Interviewer: The target is an Asp23/Gls24 family envelope stress response protein from Actinomycetota, possibly a single domain of it: MVSLKGRKIERGGIIVVTKKKATFIEEKGVRVEIAESVIAATAIENISDIPGIAGFRDGKIDKVVGRLARGKPTKSVIVTPKEKELVDVDLYLVVQPRVSIPKISNSVKKLIKENIQTLTKVNVDNTIIHVSGIDISKS

The starting binder is a nanobody, numbered sequentially along its chain: QVQLVESGGGLVQPGGRLRLSCAASGFISEYNVMQWYRQSPGTERELVAAIIIKISDTDYGDSVKGRFTISRDNAKTTVYLEMNSLKPEDTATYYCSARRRRQDYWGRGTQVTVSS

A model of the two together, with the target as the first chain:
């Protein structure tokens, strides 16, 4: 039996990646694809500066930021591509005691939209703020 | 570096009004959140008001809500606290605070005294 398959260069280190929906923008004939982790990191850039935010569902703010910087998804910030230039965002927060959850959630929603649009030009369709817990630890 | 200078404190009668100013170095857009805190002797520092610069959203401590207003000057790197219907309980040192890149910066404070 002679098999040329044994000599076949598997596509030589070509890794077939299953295509996901991509978020991209087009400007002046240029298509720019933007990774979900980049959009997620952009969304939360300064959220931790808002009074009453204690952290994220799966860790302290610096931990989540670090994970996104390495291109890894988290369970605290989920970006879902919809159309080209359009995403949904789910954010899972831990808040401090005695905050107005409706008010802080509205501010976070506004800031997410502004952060993403200013830096990437990607539009946000839906933003859902999930309050996952309250940090009752002392300062 | 970041410098915050408060002004506008003083002695005022109950029911009176004052306007505090916080002049910050650099451009206002460099700051994410600007805040007013206050502290009386023997107490913990408490949040009075905050403004999220990028979106202009404001928040207030319960004891001052409806009486105090935080605002910013679009032409200057300055944040204000308009204080109306002042009460003796508002007597404290008032501090301006700014948050930039997860770092907190503080001014030296200005005294507000509400007394007959």
């Amino acid at each position: 039996m002679v098999s040329l398959k044994g000599r076949k260069i598997e596509r030589g280190g070509i890794i077939v990646v299953t295509k996901k929906k991509a978020t991209f923008i087009e400007e002046k004939g240029v298509r720019v694809e933007i990774a979900e982790s980049v959009i997620a990191a952009t969304a939360i850039e300064n959220i931790s500066d808002i009074p009453g935010i204690a952290g994220f569902r799966d860790g302290k703010i610096d931990k989540v930021v670090g994970r996104l910087a390495r291109g890894k998804p988290t369970k605290s910030v989920i970006v879902t591509p919809k159309e080209k230039e359009l995403v949904d965002v789910d954010l899972y927060l831990v808040v401090q005691p005695r905050v107005s959850i409706p008010k802080i959630s509205n501010s976070v929603k506004k800031l997410i939209k502004e952060n993403i649009q200013t830096l990437t030009k990607v539009n946000v369709d839906n933003t859902i703020i999930h309050v996952s817990g309250i940090d009752i630890s002392k300062s | 570096q970041v410098q915050l200078v408060e002004s506008g404190g003083g002695l005022v009668q109950p029911g009176g009004r004052l306007r505090l100013s916080c002049a910050a170095s650099g451009f206002i857009s460099e700051y994410n959140v600007m805040q007013w805190y206050r502290q009386s002797p023997g107490t913990e520092r408490e949040l009075v008001a905050a403004i999220i610069i990028k979106i202009s959203d404001t928040d207030y401590g319960d004891s001052v809500k409806g009486r105090f207003t935080i605002s910013r000057d679009n032409a200057k790197t300055t944040v204000y606290l308009e204080m109306n219907s002042l009460k003796p309980e508002d007597t404290a040192t008032y501090y301006c605070s700014a948050r930039r890149r997860r770092q907190d910066y503080w001014g030296r404070g200005t005294q507000v005294t509400v007394s007959s």

Where do they meet?

Designer: On a mostly helical surface. The binder's CDR1 and CDR3 gather around the target's Asp49, near Asn46 and the loop residues Ile50 and Pro51, while CDR2 lies along the target's helix from Lys103 to Asn115. Every structure and binding change here is a computational prediction, not an experimental observation.

Interviewer: Each candidate is compared with the reference, the best design so far. What does Tyr31→Phe do in CDR1?

Designer: Tyr31 has no steady contact with the target. The candidate ranks higher and becomes the reference. Phe31 makes no steady contact either, but the binder's Ile52 now packs against the target's Leu111, so any benefit of removing the hydroxyl is probably indirect.

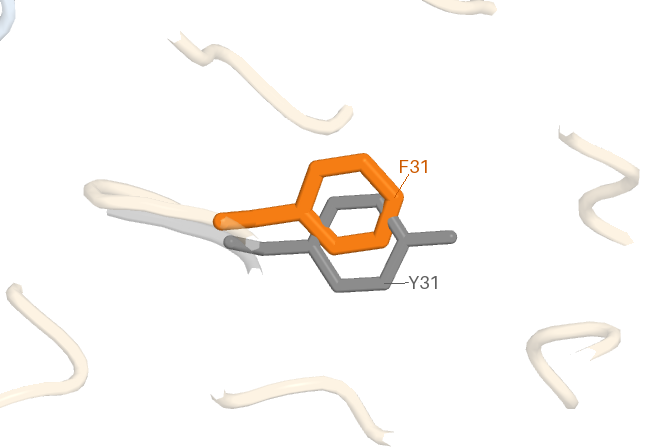
Tyr31→Phe, with the old side chain gray and the new one orange; target residues, blue in these close-ups, are too distant to appear here. Throughout, dashed lines are the polar contacts of just the one model drawn; the discussion ignores those that don't recur across predictions.

Interviewer: And Asp59→Asn in CDR2?

Designer: Asp59 rests against the target's Lys103. The ranking is essentially unchanged, so Asp stays. Asn59 only grazes that lysine, which suggests that neither the negative charge nor the close contact contributes much.

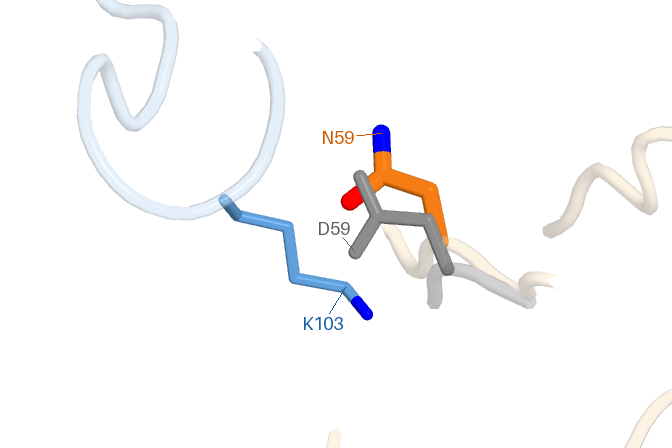
Asp59→Asn beside the target's Lys103.

Interviewer: What about Asp59→Thr?

Designer: Starting from the same contact with the target's Lys103, this candidate ranks level with the reference and is not kept. Thr59 also makes only glancing contact, so a small branched side chain seems equally acceptable.

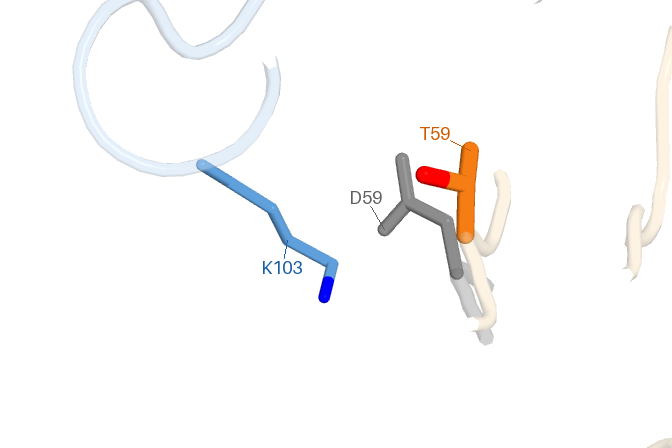
Asp59→Thr with the target's Lys103.

Interviewer: How does Arg99→Asn fare in CDR3?

Designer: Arg99 lies against the target's Asp49. The replacement is predicted to weaken binding greatly. Asn99 still touches Asp49, and the binder's Leu47 gains contact with the target's Pro51, but the binder's Arg101 and Arg102 lose their backbone hydrogen bonds to Asp49. The long, positive arginine may help hold the whole loop against this acidic spot.

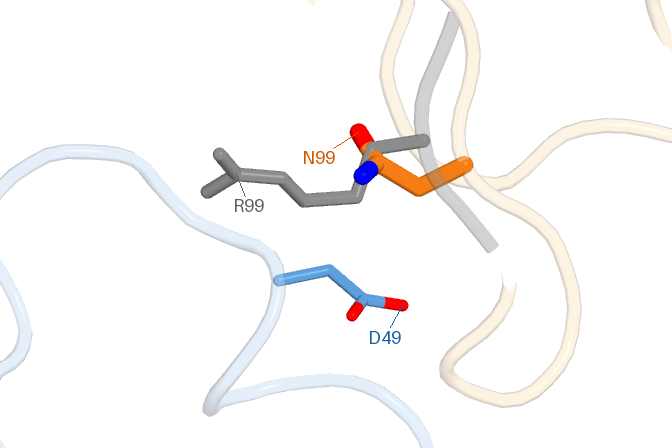
Arg99→Asn near the target's Asp49.

Interviewer: What happens with Gln35→Phe, at the end of CDR1?

Designer: Gln35 just brushes the target's Pro51. This replacement is expected to enhance affinity, and it joins Phe31 in the reference. Phe35 packs against Pro51, and the binder's Arg99 gains a hydrogen bond to the backbone of the target's Asp49. An aromatic face is a good partner for a proline ring, and probably covers it better than the polar glutamine.

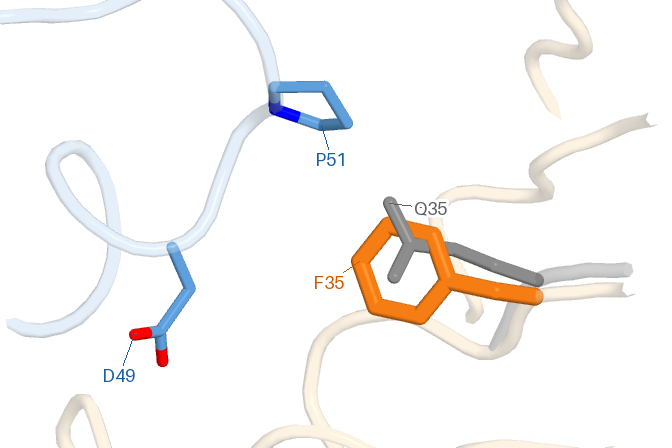
Gln35→Phe with the target's Asp49 and Pro51.

Interviewer: And Asn32→Asp, also in CDR1?

Designer: Asn32 packs against the target's Asn46 and Asp49 and hydrogen-bonds to both. The candidate ranks far lower. Asp32 keeps the packing and the bond to Asn46, but loses the bond to Asp49 and puts a negative charge beside it. The shape hardly changes, so repulsion and the missing hydrogen-bond donor are the likely causes.

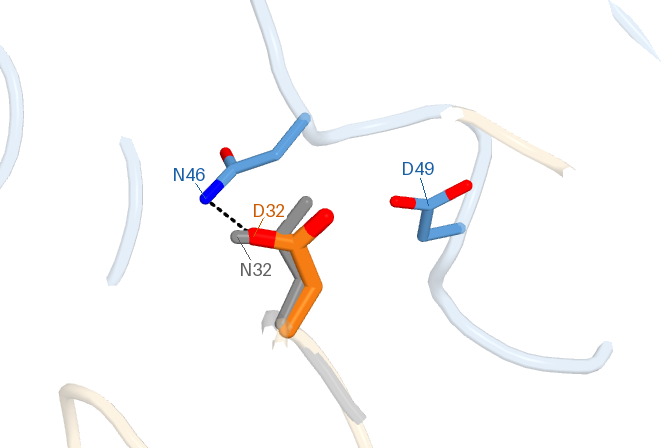
Asn32→Asp beside the target's Asn46 and Asp49.

Interviewer: What does Gln103→Arg do in the binder's CDR3?

Designer: Gln103 has no lasting contact with the target. Predicted binding stays about the same, and the reference stands. Arg103 finds no steady partner either, so the added charge apparently has nothing to act on.

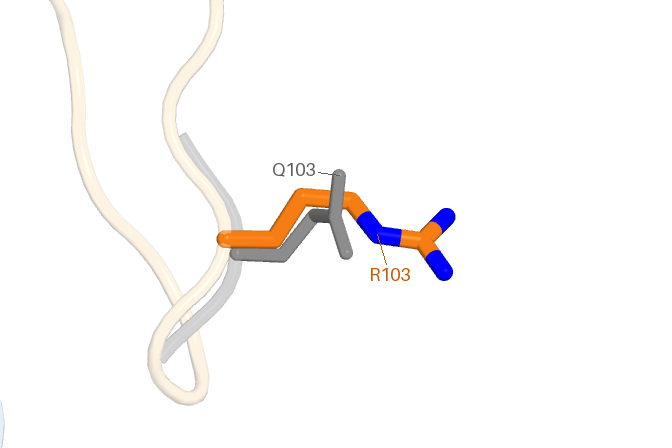
Gln103→Arg, with no target residue near enough to be drawn.

Interviewer: How about Val33→Tyr in CDR1?

Designer: Val33 sits against the target's Asp49 and Pro51. A large drop in affinity is expected. The variant has no reliably predicted binding pose, so its contacts are uncertain. Plausibly, a space that suits compact valine cannot hold a tyrosine ring.

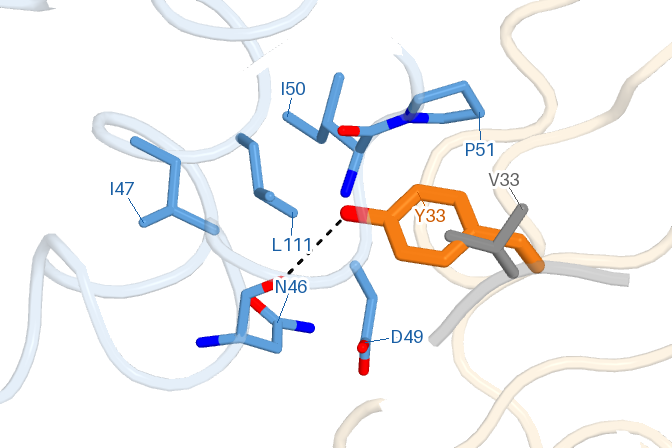
Val33→Tyr among target residues including Asn46, Asp49, Ile50 and Pro51.

Interviewer: And Ile53→Leu in CDR2?

Designer: Ile53 does not steadily touch the target. The two designs rank about equally, and Ile remains. Leu53 makes no steady contact either, so shifting the branch of this hydrophobic side chain seems to matter little.

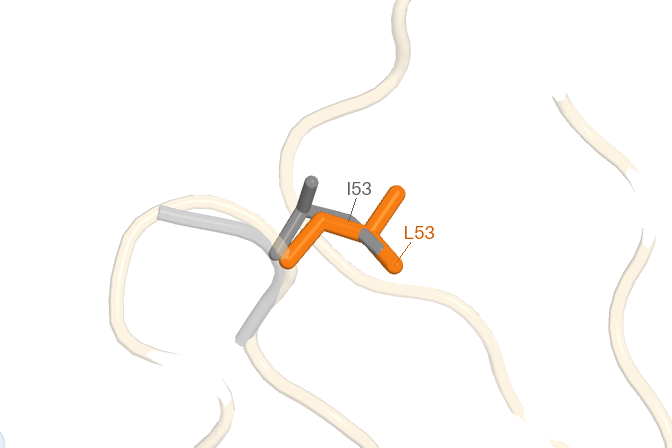
Ile53→Leu, with no target residue within drawing range.

Interviewer: What comes of Arg101→Asn in CDR3?

Designer: Arg101 hydrogen-bonds to the target's Asp49 through its own backbone. No appreciable change in affinity is predicted, and the replacement is not adopted. Asn101 makes the same bond, presumably because a main-chain contact can survive a change of side chain.

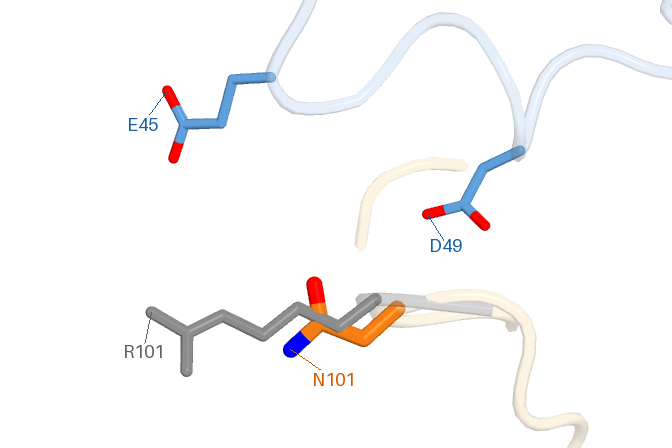
Arg101→Asn near the target's Glu45 and Asp49.

Interviewer: What about Arg99→Ile?

Designer: In the current reference, Arg99 packs against the target's Asp49 and hydrogen-bonds to its backbone. This candidate ranks much lower, and no dependable pose emerges. Isoleucine's side chain cannot donate a hydrogen bond. Taken with the asparagine result, this suggests that the position needs arginine's reach, its charge or both.

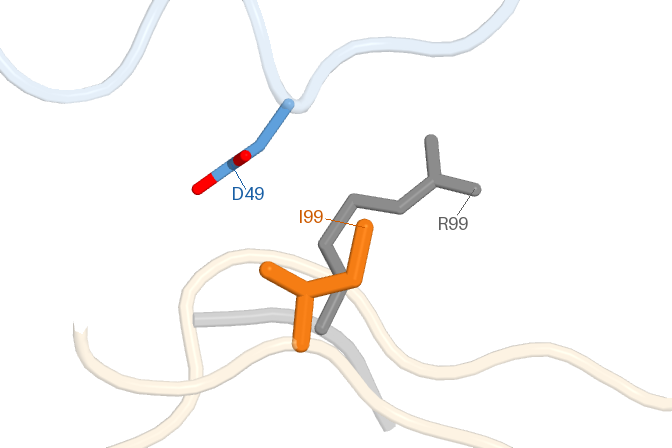
Arg99→Ile, with the variant laid onto the earlier design's pose beside the target's Asp49.

Interviewer: How does Asn32→Tyr turn out?

Designer: It replaces the asparagine that packs and hydrogen-bonds with the target's Asn46 and Asp49. Binding is predicted to weaken sharply. Tyr32 holds no steady contact with the target, probably because its ring is too bulky to sit where the short amide does.

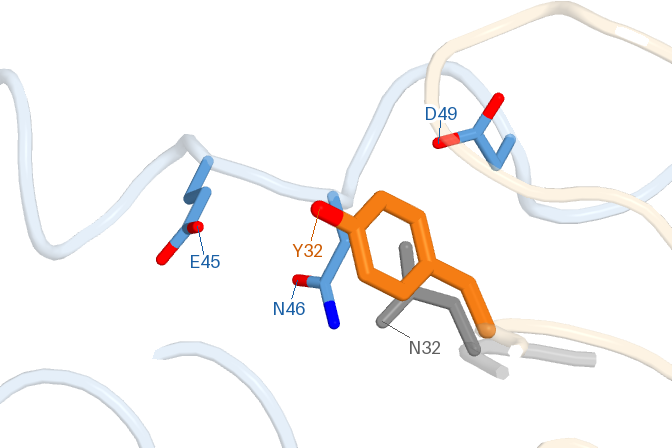
Asn32→Tyr with the target's Glu45, Asn46 and Asp49.

Interviewer: And Asn32→Thr?

Designer: The same contacts with the target's Asn46 and Asp49 are at stake. The candidate ranks higher, and Thr32 is carried forward with Phe31 and Phe35. It packs against both target residues and keeps the hydrogen bond to Asp49, though not the one to Asn46. A small, neutral donor seems to suit this spot, but the contacts alone do not explain why threonine beats asparagine.

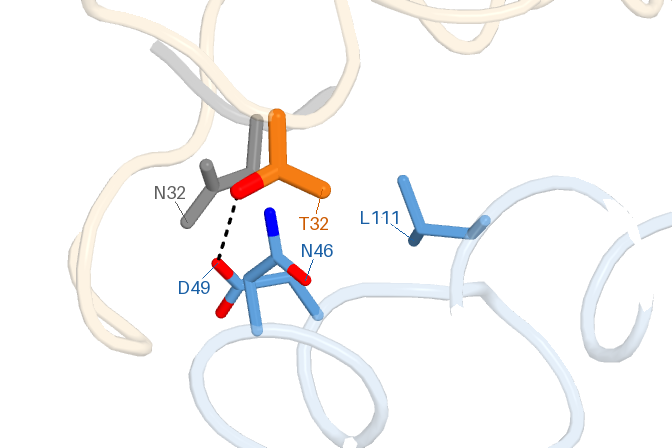
Asn32→Thr with the target's Asn46, Asp49 and Leu111.

Interviewer: What does Ile55→Ser do in CDR2?

Designer: Ile55 lies across the target's Ser107, Lys110 and Leu111. The replacement is expected to reduce affinity substantially. Ser55 retains only the contact with Lys110. Elsewhere, the binder's Arg102 gains a hydrogen bond to the target's Ser48 and loses its packing against the target's Ile61. Serine is probably too small and polar to cover this hydrophobic part of the helix.

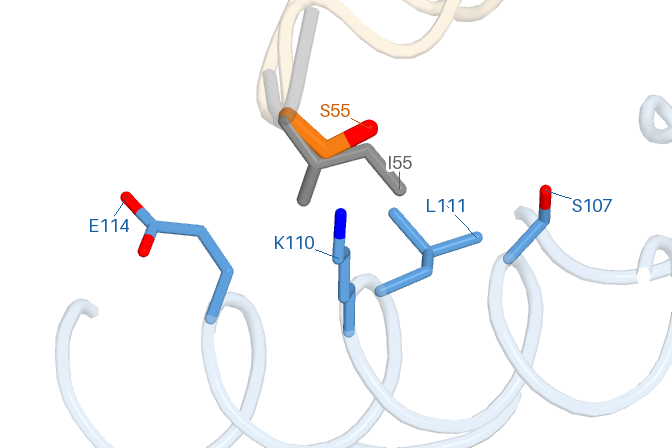
Ile55→Ser facing the target's Ser107, Lys110, Leu111 and Glu114.

Interviewer: What about Thr32→Lys?

Designer: Thr32 touches the target's Asn46 and Asp49 and hydrogen-bonds to the latter. The candidate falls far below the reference in rank, with no trustworthy pose. A positive charge might seem a natural match for Asp49, but lysine is long. As with tyrosine, lack of room is a plausible explanation.

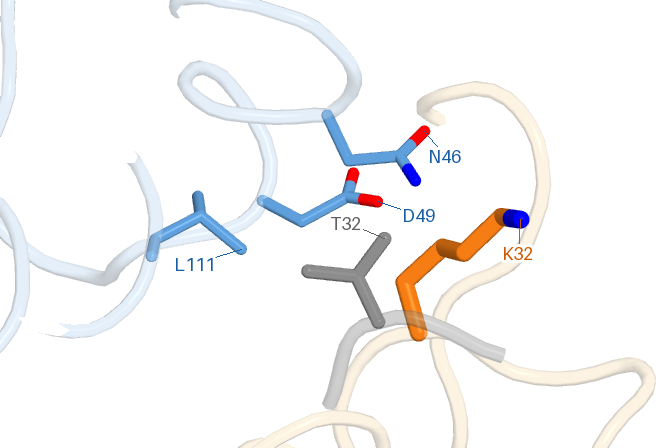
Thr32→Lys near the target's Asn46, Asp49 and Leu111.

Interviewer: And Thr58→Arg in CDR2?

Designer: The backbone of Thr58 hydrogen-bonds to the target's Lys103. Predicted affinity hardly moves, so Thr is retained. Arg58 preserves that bond and adds no contact, suggesting that the main chain does the work here.

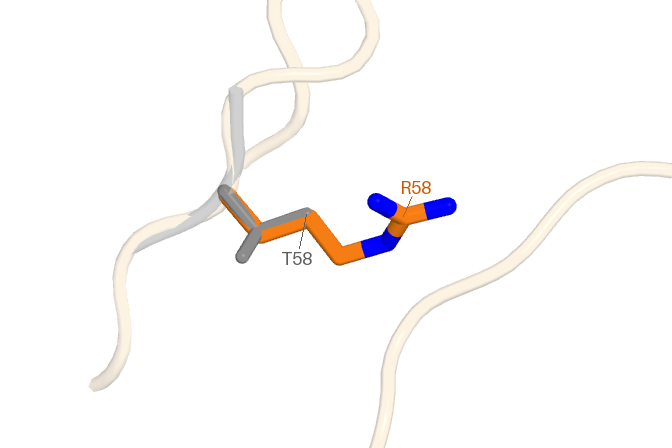
Thr58→Arg, with no target residue close enough to be shown.

Interviewer: How does Asp59→Thr fare now that the reference has Phe35 and Thr32?

Designer: Asp59 still leans on the target's Lys103. Once more the ranking is about even, and Asp stays. Thr59 scarcely reaches the lysine, so the position appears tolerant in this background too.

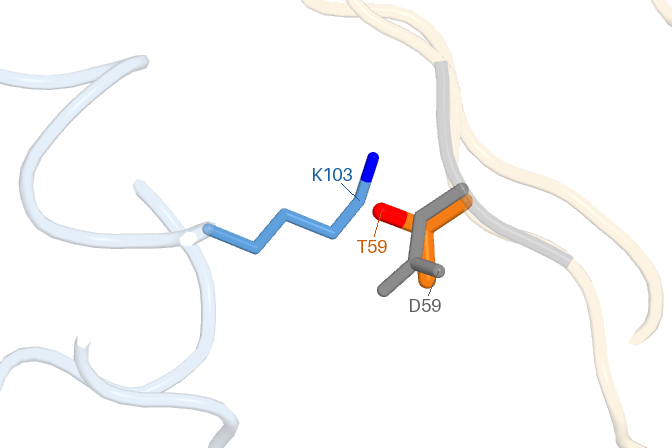
Asp59→Thr next to the target's Lys103.

Interviewer: What happens with Lys54→Tyr in CDR2?

Designer: Lys54 packs along the target's Leu111 and Glu114 and hydrogen-bonds to its Asn115. The replacement is predicted to weaken binding considerably. Tyr54 only skims the target's Asn46, Leu111 and Glu114, and the bond to Asn115 is gone. The binder's Ile55 picks up contact with Glu114, while its Arg102 loses contact with the target's Ile61. A rigid ring probably cannot imitate lysine, whose flexible chain lies along the helix and ends in a charged hydrogen-bond donor.

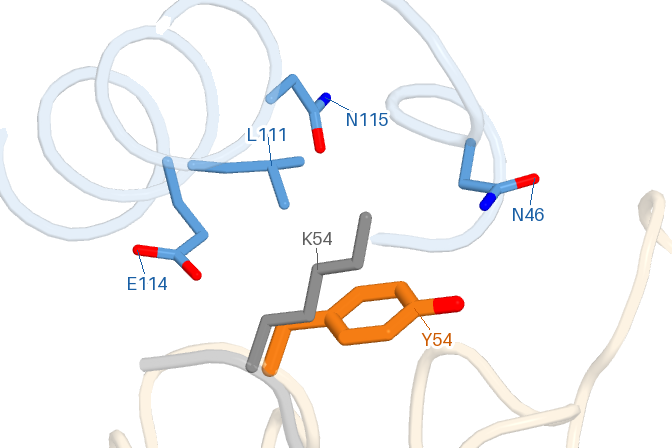
Lys54→Tyr with the target's Asn46, Leu111, Glu114 and Asn115.

Interviewer: Which design comes out best overall?

Designer: The one carrying Tyr31→Phe/Asn32→Thr/Gln35→Phe. It ranks far higher than the starting nanobody, and its interface is predicted with confidence. Its sequence is: QVQLVESGGGLVQPGGRLRLSCAASGFISEFTVMFWYRQSPGTERELVAAIIIKISDTDYGDSVKGRFTISRDNAKTTVYLEMNSLKPEDTATYYCSARRRRQDYWGRGTQVTVSS

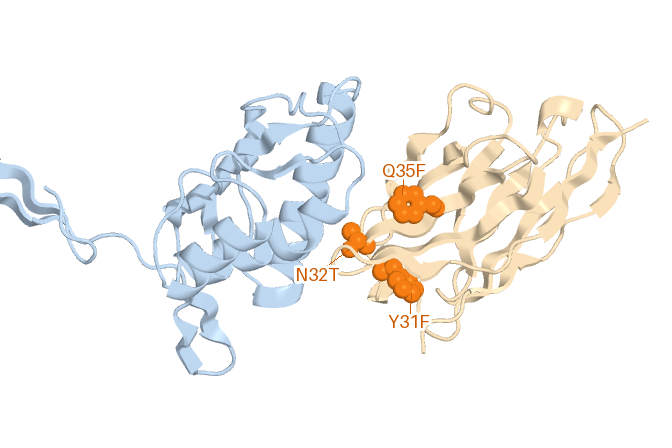
The whole final complex, with the target pale blue, the binder pale orange and the side chains that differ from the start as orange spheres.

Interviewer: So what does this target want from a binder?

Designer: Around the target's Asp49 and Pro51, the predictions favor a close fit: small, neutral threonine at binder position 32, compact valine at 33, aromatic phenylalanine at 35 and long, positive arginine at 99. Phenylalanine is also preferred to tyrosine at 31, without steady contact of its own. Along the target's helix, they favor the binder's flexible Lys54 reaching the target's Asn115, and hydrophobic Ile55 covering the target's Leu111.

The binder's Ile52 also packs against the target's Ile50, and its Asp57 and Arg102 form salt bridges with the target's Lys110 and Asp62 respectively, though no replacement tests their importance. Binder positions 53, 58, 59, 101 and 103 tolerate the replacements tried, with no predicted gain.

The predictions argue against a negative charge or a large side chain at binder position 32, a bulky ring at 33 or 54, a small polar residue at 55, and trading Arg99 for something shorter and uncharged.